Side-chain replacements in a nanobody against a bacterial pyrophosphokinase

The target was bacterial 2-amino-4-hydroxy-6-hydroxymethyldihydropteridine pyrophosphokinase: MNAFDSQNRVICYLGLGSNLGNRSRYLTKAIKILGNNSNIWIQKKSSVIETKPYGYTNQPDFLNCVIEISTTLPAEELLHFCLQTENSLGRKRKEKWGARTIDIDILFYGKEVINSQSLTIPHADLPNREFVLRSLREISPEFVHPVLNKNMKTLWEQLISKMKKEKA

The starting binder was this nanobody, numbered sequentially along its chain: EVQLVESGGGLVQPGRSLTLSCAASGFTISGYDVGWYRQAPGKQRELVAAIYKIETYYADSVKGRFTISRDNAKNSIYLQMNSLRPEDTALYYCAAGPSASLGGESYWGQGTQVTVSS

Modelled complex:
């Protein structure tokens, strides 16, 4: 029988993004490193989406995806492992707003609501990010946002409806 | 309305200190990466300091003299500037933006002028 207890596992969603170097390879490497941790199991991967950068300066377009994992790591330890993974793939801090090899964010940690200096989960702006909701809808449409009490399909539909009204 | 509003700039003598503040409204900075940029006349905008999740960044030219901080409860970002030099003269902007995984708009303030001269 396995050495781990499924009752200790938490379903999490991680957002991944890259706009420096071989973007697809960085996404693949990040997922491989995450899945090689004995306390992390990759469950689902969304399609990869290309998105336009906003903000300061000329920078390349991003490739983005969302993954579902299960983990026995507490949220803060998962954060530290995500940061270690970013660093091992050559993330350069002085490239804030610019090109990055990889960013890995915890979008959800089970149904927990965390608001600390290091972690804001779920991110308050997530319901406004069409490509993030699109990816979450793809892999887990019935997952319920723990604050808004709406599933990913509903959140995505509401955002699309809002965007159509604003364009009209 | 989304806004970042800087304050605390001014004219100071070399060696003195200033604290810049940046108040956010219309959105919550919690969960955003935050930073301070500066732009001297005729120069490109440069990143001075930033907070990426639990990590901080400082440009080499300010390391040891400047300290960035944030107060999520007050929806504010700060830059403590010590031992100011004439080379620190610039328009200072605060900025907030999501990581690459969340995409979307980065928000910028209008800037506050810091002038260091005798």
């Amino acid at each position: 029988m396995n050495a781990f207890d499924s009752q200790n596992r938490v379903i999490c969603y991680l957002g991944l993004g890259s706009n420096l170097g071989n973007r697809s390879r960085y996404l693949t490497k990040a997922i491989k490193i995450l899945g090689n941790n004995s306390n992390i199991w990759i469950q689902k991967k969304s399609s990869v989406i290309e998105t336009k950068p906003y903000g300061y300066t000329n920078q390349p377009d991003f490739l983005n995806c969302v993954i579902e994992i299960s983990t026995t790591l507490p949220a803060e330890e998962l954060l530290h492992f995500c940061l270690q993974t970013e660093n091992s793939l050559g993330r350069k801090r002085k490239e804030k707003w610019g090109a990055r090899t990889i960013d890995i964010d915890i979008l959800f940690y089970g149904k927990e609501v965390i608001n600390s200096q290091s972690l804001t989960i779920p991110h308050a702006d997530l319901p406004n990010r069409e490509f993030v909701l699109r990816s979450l809808r793809e892999i887990s449409p019935e997952f319920v946002h723990p604050v808004l009490n709406k599933n990913m399909k509903t959140l995505w539909e509401q955002l699309i409806s809002k965007m159509k009204k604003e364009k009209a | 309305e989304v806004q970042l509003v800087e304050s605390g700039g001014g004219l100071v003598q070399p060696g003195r200190s200033l604290t810049l503040s940046c108040a956010a409204s219309g959105f919550t900075i919690s969960g955003y990466d935050v930073g301070w940029y500066r732009q001297a006349p005729g120069k490109q905008r440069e990143l001075v300091a930033a907070i990426y999740k639990i990590e901080t960044y400082y440009a080499d030219s300010v390391k040891g003299r400047f300290t960035i901080s944030r107060d999520n409860a007050k929806n504010s970002i700060y830059l403590q500037m010590n031992s100011l030099r004439p080379e620190d003269t610039a328009l200072y902007y605060c900025a907030a933006g999501p990581s690459a995984s969340l995409g979307g708009e980065s928000y910028w303030g209008q800037g506050t002028q810091v002038t260091v001269s005798s």

All structures and binding changes described here were computed, not measured.

Step 1 made three replacements in the starting design, which served as the reference: D33E in CDR1, and S101A and E105P in CDR3. Binder D33 grazed target W97 and R100, S101 lay against target G15 and L16 and hydrogen-bonded to target D105, and E105 rested on target Y54. When these were introduced, predicted binding was essentially unchanged, and the reference was kept. E33 formed a salt bridge with target R100 but approached the like-charged target D103, while P105 almost lost Y54, so gains and losses may have cancelled.

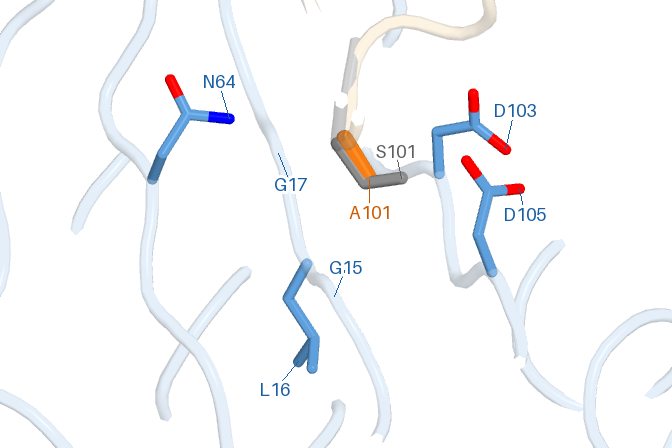
S101A beside target G15, L16 and D105, with the old side chain gray, the new one orange and target residues blue. Each close-up shows one of several predicted models, with close polar atoms joined by dashes; the description keeps to bonds found in a majority of the models.

Step 2 tried L102M in CDR3, where the leucine touched target L107, H123 and V132. The prediction marked this as probably neutral, and it was not retained. Methionine kept those partners and added contact and a backbone hydrogen bond with target R129. Binder S30 and G31, however, lost their hydrogen bonds to target T120, perhaps offsetting the gain.

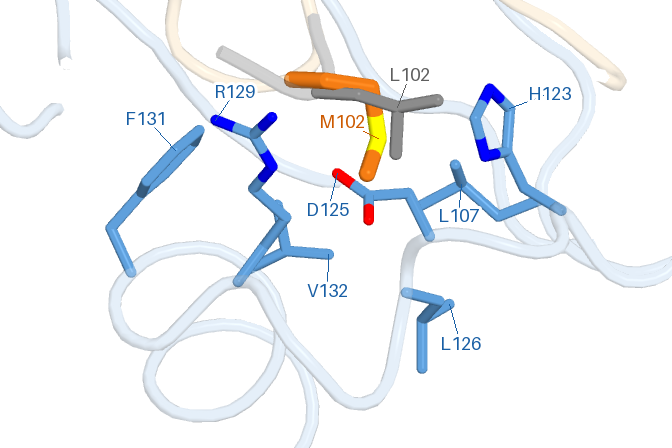
L102M among target L107, H123, R129 and V132.

Step 3 combined G31Y in CDR1 with S101H and G103M in CDR3. The G31 backbone bonded to target T120 and H123, S101 bonded to target D105, and G103 only brushed target F131. After these replacements, the binder was predicted to bind more loosely, and the reference stood. Y31 reached target A124, H101 traded D105 for target N64 and F131, and M103 settled on H123, which binder Y32 no longer touched. Three larger side chains may have crowded the site, though none was tested alone.

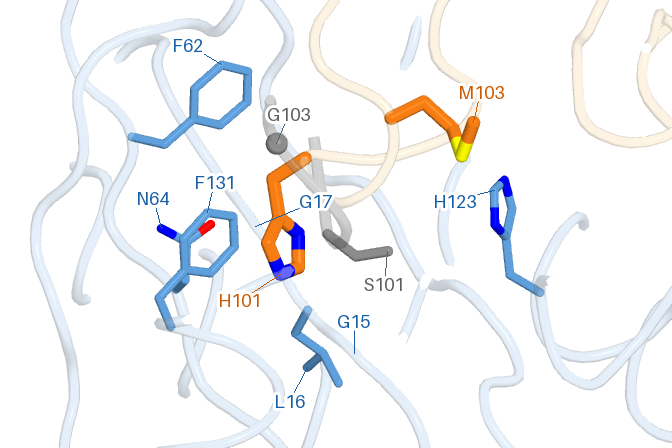
S101H and G103M near target N64, H123 and F131.

Step 4 isolated S101A, removing the hydroxyl that bonded to target D105. Introduced into this binder, it was computed to be neutral and was set aside. Alanine still fitted against target G15, L16 and D105, suggesting that small size mattered more here than the hydrogen bond.

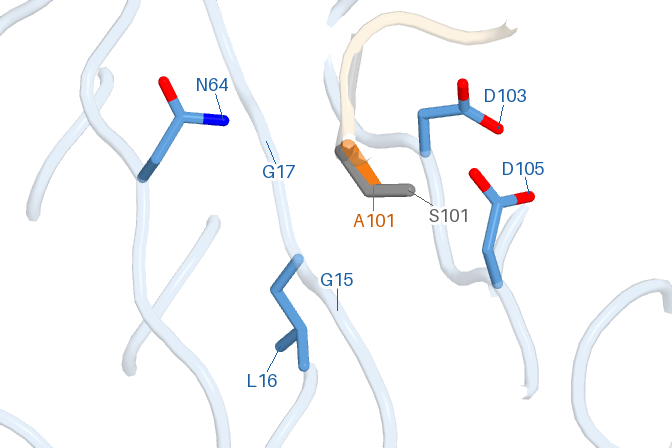
S101A with target G15, L16, N64 and D105.

Step 5 joined G31S and Y32R in CDR1 with L102M. G31 bonded through its backbone to target T120 and H123, Y32 lay against target H123 and D125, and L102 touched target L107, H123 and V132. With all three in place, predicted binding improved, and this design became the reference. S31 rested on H123, R32 formed a salt bridge with D125 despite the nearby positive charge of target R129, and M102 extended to target D125, L126 and R129. Binder D33 also gained a salt bridge with target R91. Since L102M alone had been neutral, the benefit probably required one or both CDR1 changes.

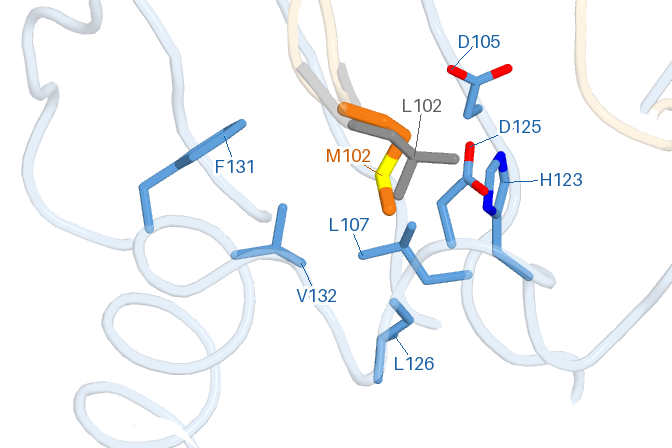
L102M amid target L107, H123, D125 and L126.

Step 6 paired Y52W in CDR2 with A95M in CDR3. Y52 contacted target L83, E86, R91 and R93 and hydrogen-bonded to target E86, R91 and D103, while A95 touched target W97. The pair was probably neutral for modelled binding and was not adopted. W52 lay against target R93 and K94 without those hydrogen bonds, and M95 stayed on W97. The contacts did not explain why losing the bonds cost so little.

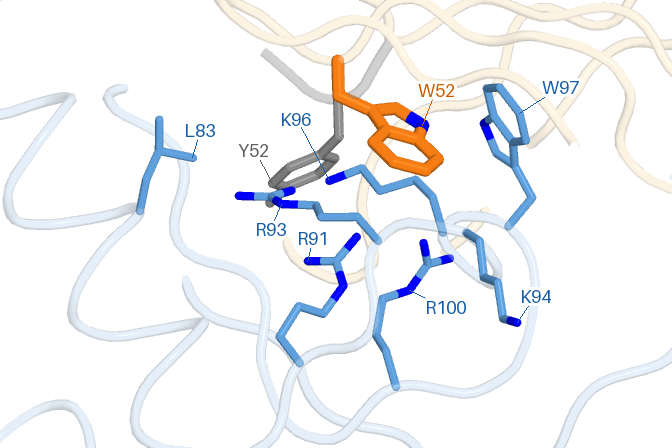
Y52W near target L83, R91, R93 and K94.

Step 7 made M102I, replacing the methionine that spanned target L107, H123, D125, L126, R129 and V132. Afterwards the nanobody was expected to bind as before, so methionine stayed. The shorter, branched isoleucine kept H123, R129 and V132, and the backbone of binder G103 gained a bond to R129. This patch seemed to accept several hydrophobic side chains of similar size.

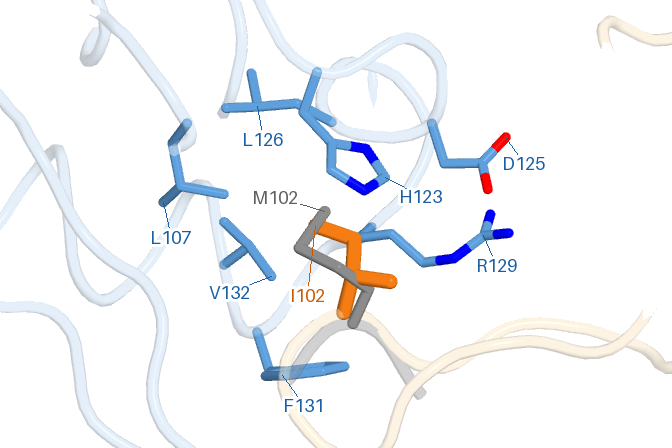
M102I beside target H123, R129 and V132.

Step 8 changed each CDR, through V34M, Y52W and A100L. V34 scarcely met target W97, Y52 held its hydrogen bonds to target E86, R91 and D103, and A100 sat against target G17, F62 and R100. The set was a setback for predicted binding and was dropped. M34 added no contact, W52 touched only target R93, and L100 kept its backbone bonds while also meeting target N19. As Y52W had been tolerated in step 6, crowding by leucine or a disturbance from M34 was plausible, but the two could not be separated.

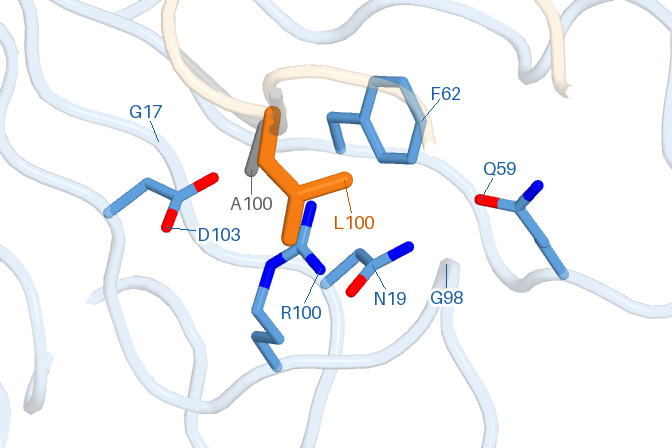
A100L among target G17, N19, F62 and R100.

Step 9 introduced D33F, Y52K and, in CDR3, A96L. D33 formed salt bridges with target R91 and R100, Y52 contacted target L83, E86, R91 and R93, and A96 grazed target W97. When these entered the reference, computed binding weakened, and they were discarded. F33 touched W97 but could form neither salt bridge, and L96 remained peripheral. K52 paired with target E86 and D103, yet lay close to R91 and R100. Removing an acid and adding a base beside these arginines probably spoiled the charge balance.

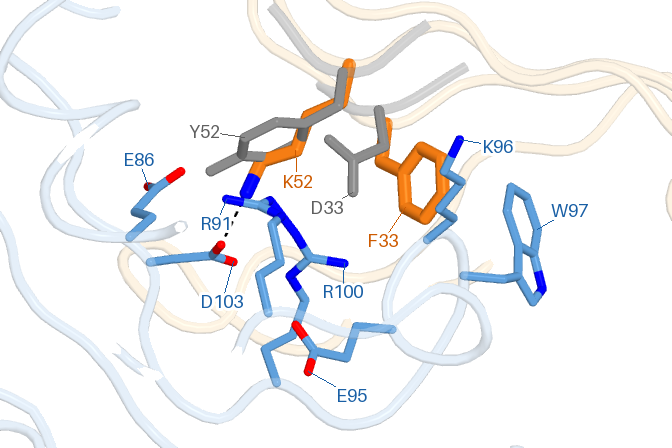
Y52K and D33F with target E86, R91, W97 and R100.

Step 10 altered CDR3 with S99A, S101G and G103I. S99 hydrogen-bonded to target D103 and D105, S101 also bonded to D105, and binder G103 skimmed target Y54, F62 and F131. The prediction pointed to a far worse binder, and the reference was unchanged. No reliable bound structure emerged, so new contacts could not be assigned. Losing both hydroxyls, loosening the backbone at 101 and adding bulk at 103 may together have disrupted the loop.

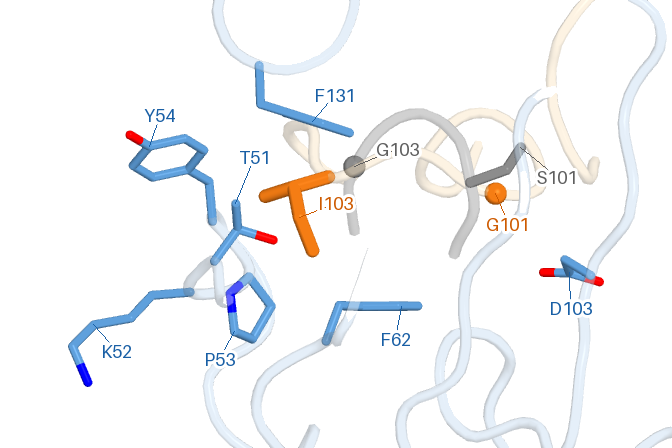
S101G and G103I near target Y54, F62, D103 and F131.

Step 11 tested D33E alone, where the aspartate paired with target R91 and R100 and touched target W97. After this replacement, the binder was predicted to bind more tightly, and it became the reference. Glutamate, longer by one methylene group, kept those partners and added a salt bridge with target R93, although binder R32 lost its bridge to target D125. Better reach into the arginine cluster was the likely benefit. It apparently depended on context, since D33E had brought no net gain among the changes of step 1.

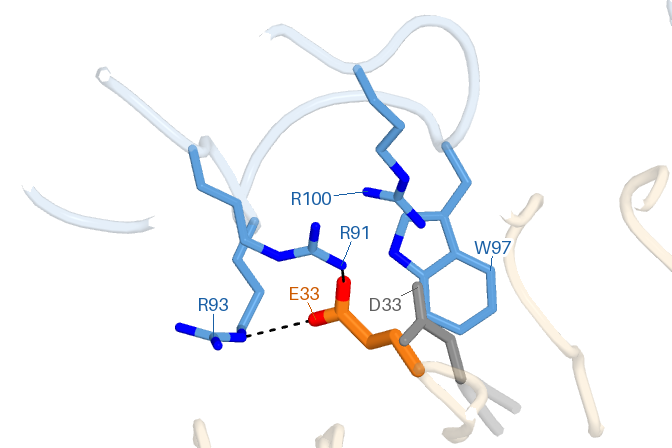
D33E amid target R91, R93, W97 and R100.

Step 12 examined Y52K by itself. The tyrosine lay against target L83, E86 and R91 and hydrogen-bonded to E86. In this binder, the replacement set modelled binding back, and tyrosine was retained. Lysine exchanged those contacts for a salt bridge with target D103, and binder E33 no longer rested on target R93. Given the tolerance of tryptophan in step 6, this arginine-rich neighbourhood seemed to suit an uncharged aromatic ring better than a flexible cation.

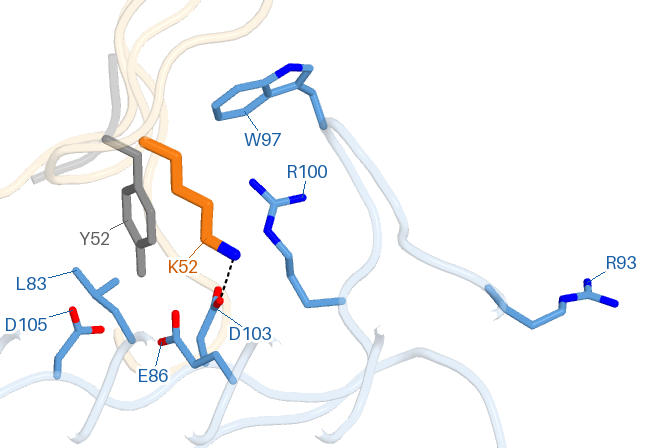
Y52K beside target L83, E86, R93 and D103.

Step 13 combined E55R and Y57D in CDR2 with S101D. E55 bonded to target N87 and paired with target R93, Y57 leaned on target R93 and K94, and S101 sat against target L16, D103 and D105. With these introduced, predicted binding was greatly weakened, and none was kept. The complex could not be modelled with confidence. Repulsion was a reasonable suspect, with arginine placed near R93 and aspartate near two target acids, although loss of the Y57 ring could also have contributed.

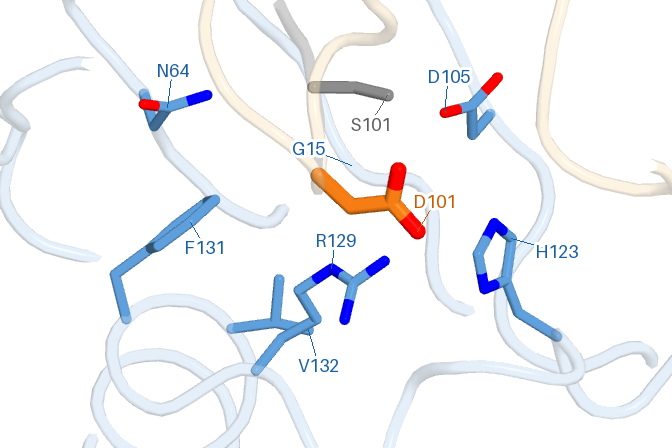
S101D with target G15, N64, D105 and H123.

Step 14 made G97I and S101A in CDR3. Binder G97 had only marginal contact with target W97 and R100, and S101 hydrogen-bonded to target D105. By the prediction this was probably a better binder, and it became the reference. I97 packed against the target tryptophan, while A101 fitted against target G15, L16 and D105 and gained a backbone bond to target N64. Binder R32 regained its bridge to target D125, and binder S31 bonded to the backbone of target A124. Because S101A had been neutral in step 4, the new hydrophobic contact was a likely contributor, though G97I was never tested alone.

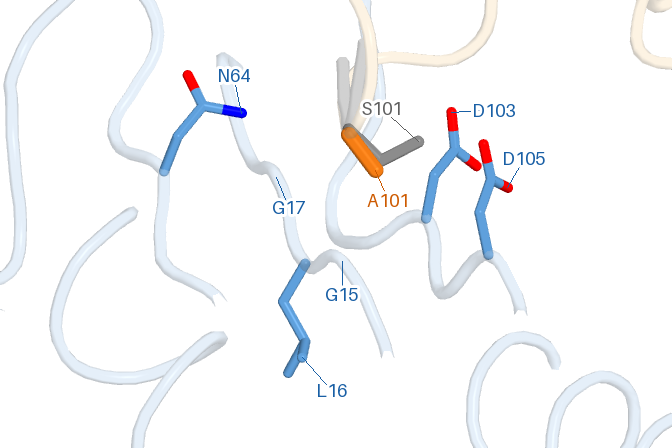
S101A near target G15, L16, N64 and D105.

Step 15 restored two starting residues with E33D and M102L. E33 paired with target R91 and R100 and hydrogen-bonded to target W97, while M102 covered target L107, H123, D125, L126, R129 and V132. After the reversions, the binder was expected to bind far more loosely, and the reference was kept. D33 lacked the R91 bridge and the W97 hydrogen bond, L102 no longer packed against D125, L126 or R129, and the binder's bonds from S31 to target A124 and from A101 to target N64 disappeared. The longer side chains may have jointly supported the surrounding interface, but their shares were not resolved.

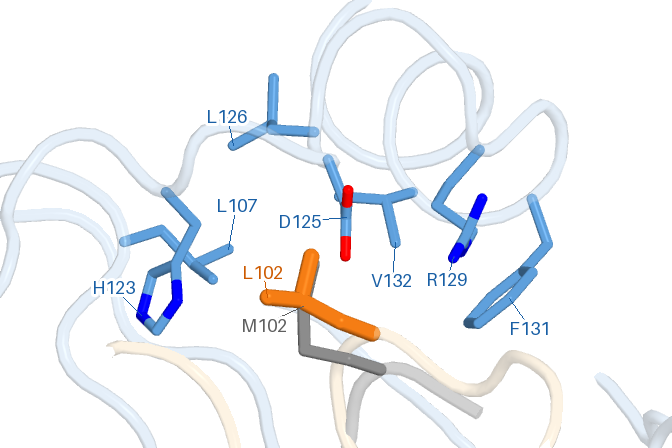
M102L among target L107, H123, D125, L126 and R129.

The best design was that of step 14, carrying G31S, Y32R, D33E, G97I, S101A and L102M. It had a confidently modelled interface and was predicted to bind far better than the start.

Its sequence was: EVQLVESGGGLVQPGRSLTLSCAASGFTISSREVGWYRQAPGKQRELVAAIYKIETYYADSVKGRFTISRDNAKNSIYLQMNSLRPEDTALYYCAAIPSAAMGGESYWGQGTQVTVSS

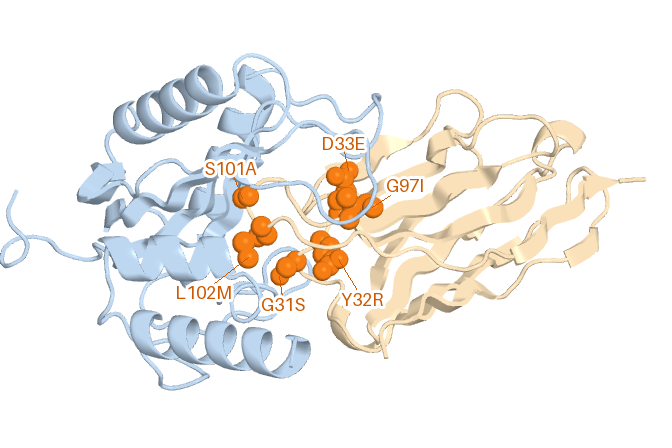
The whole final complex, with the target pale blue, the binder pale orange and side chains that differ from the start as orange spheres.

For this target, the predictions favored an acid at binder position 33, preferably glutamate, facing target R91 and R100, with an aromatic residue at 52 and a hydrophobic one at 97 against target W97. They favored small residues at binder positions 99 to 101, beside target N64, D103 and D105, followed by a hydrophobic side chain at 102, where methionine made the broadest contact. Binder S31 and R32 together suited the target loop from H123 to D125. Binder K53, never varied, paired with target E86 and D105. The predictions disfavored lysine at 52 and, on the evidence of combined replacements only, removing the acid at 33, reverting 33 and 102 together, adding bulk at 100, 101 or 103, and placing like charges against the target's arginines or aspartates.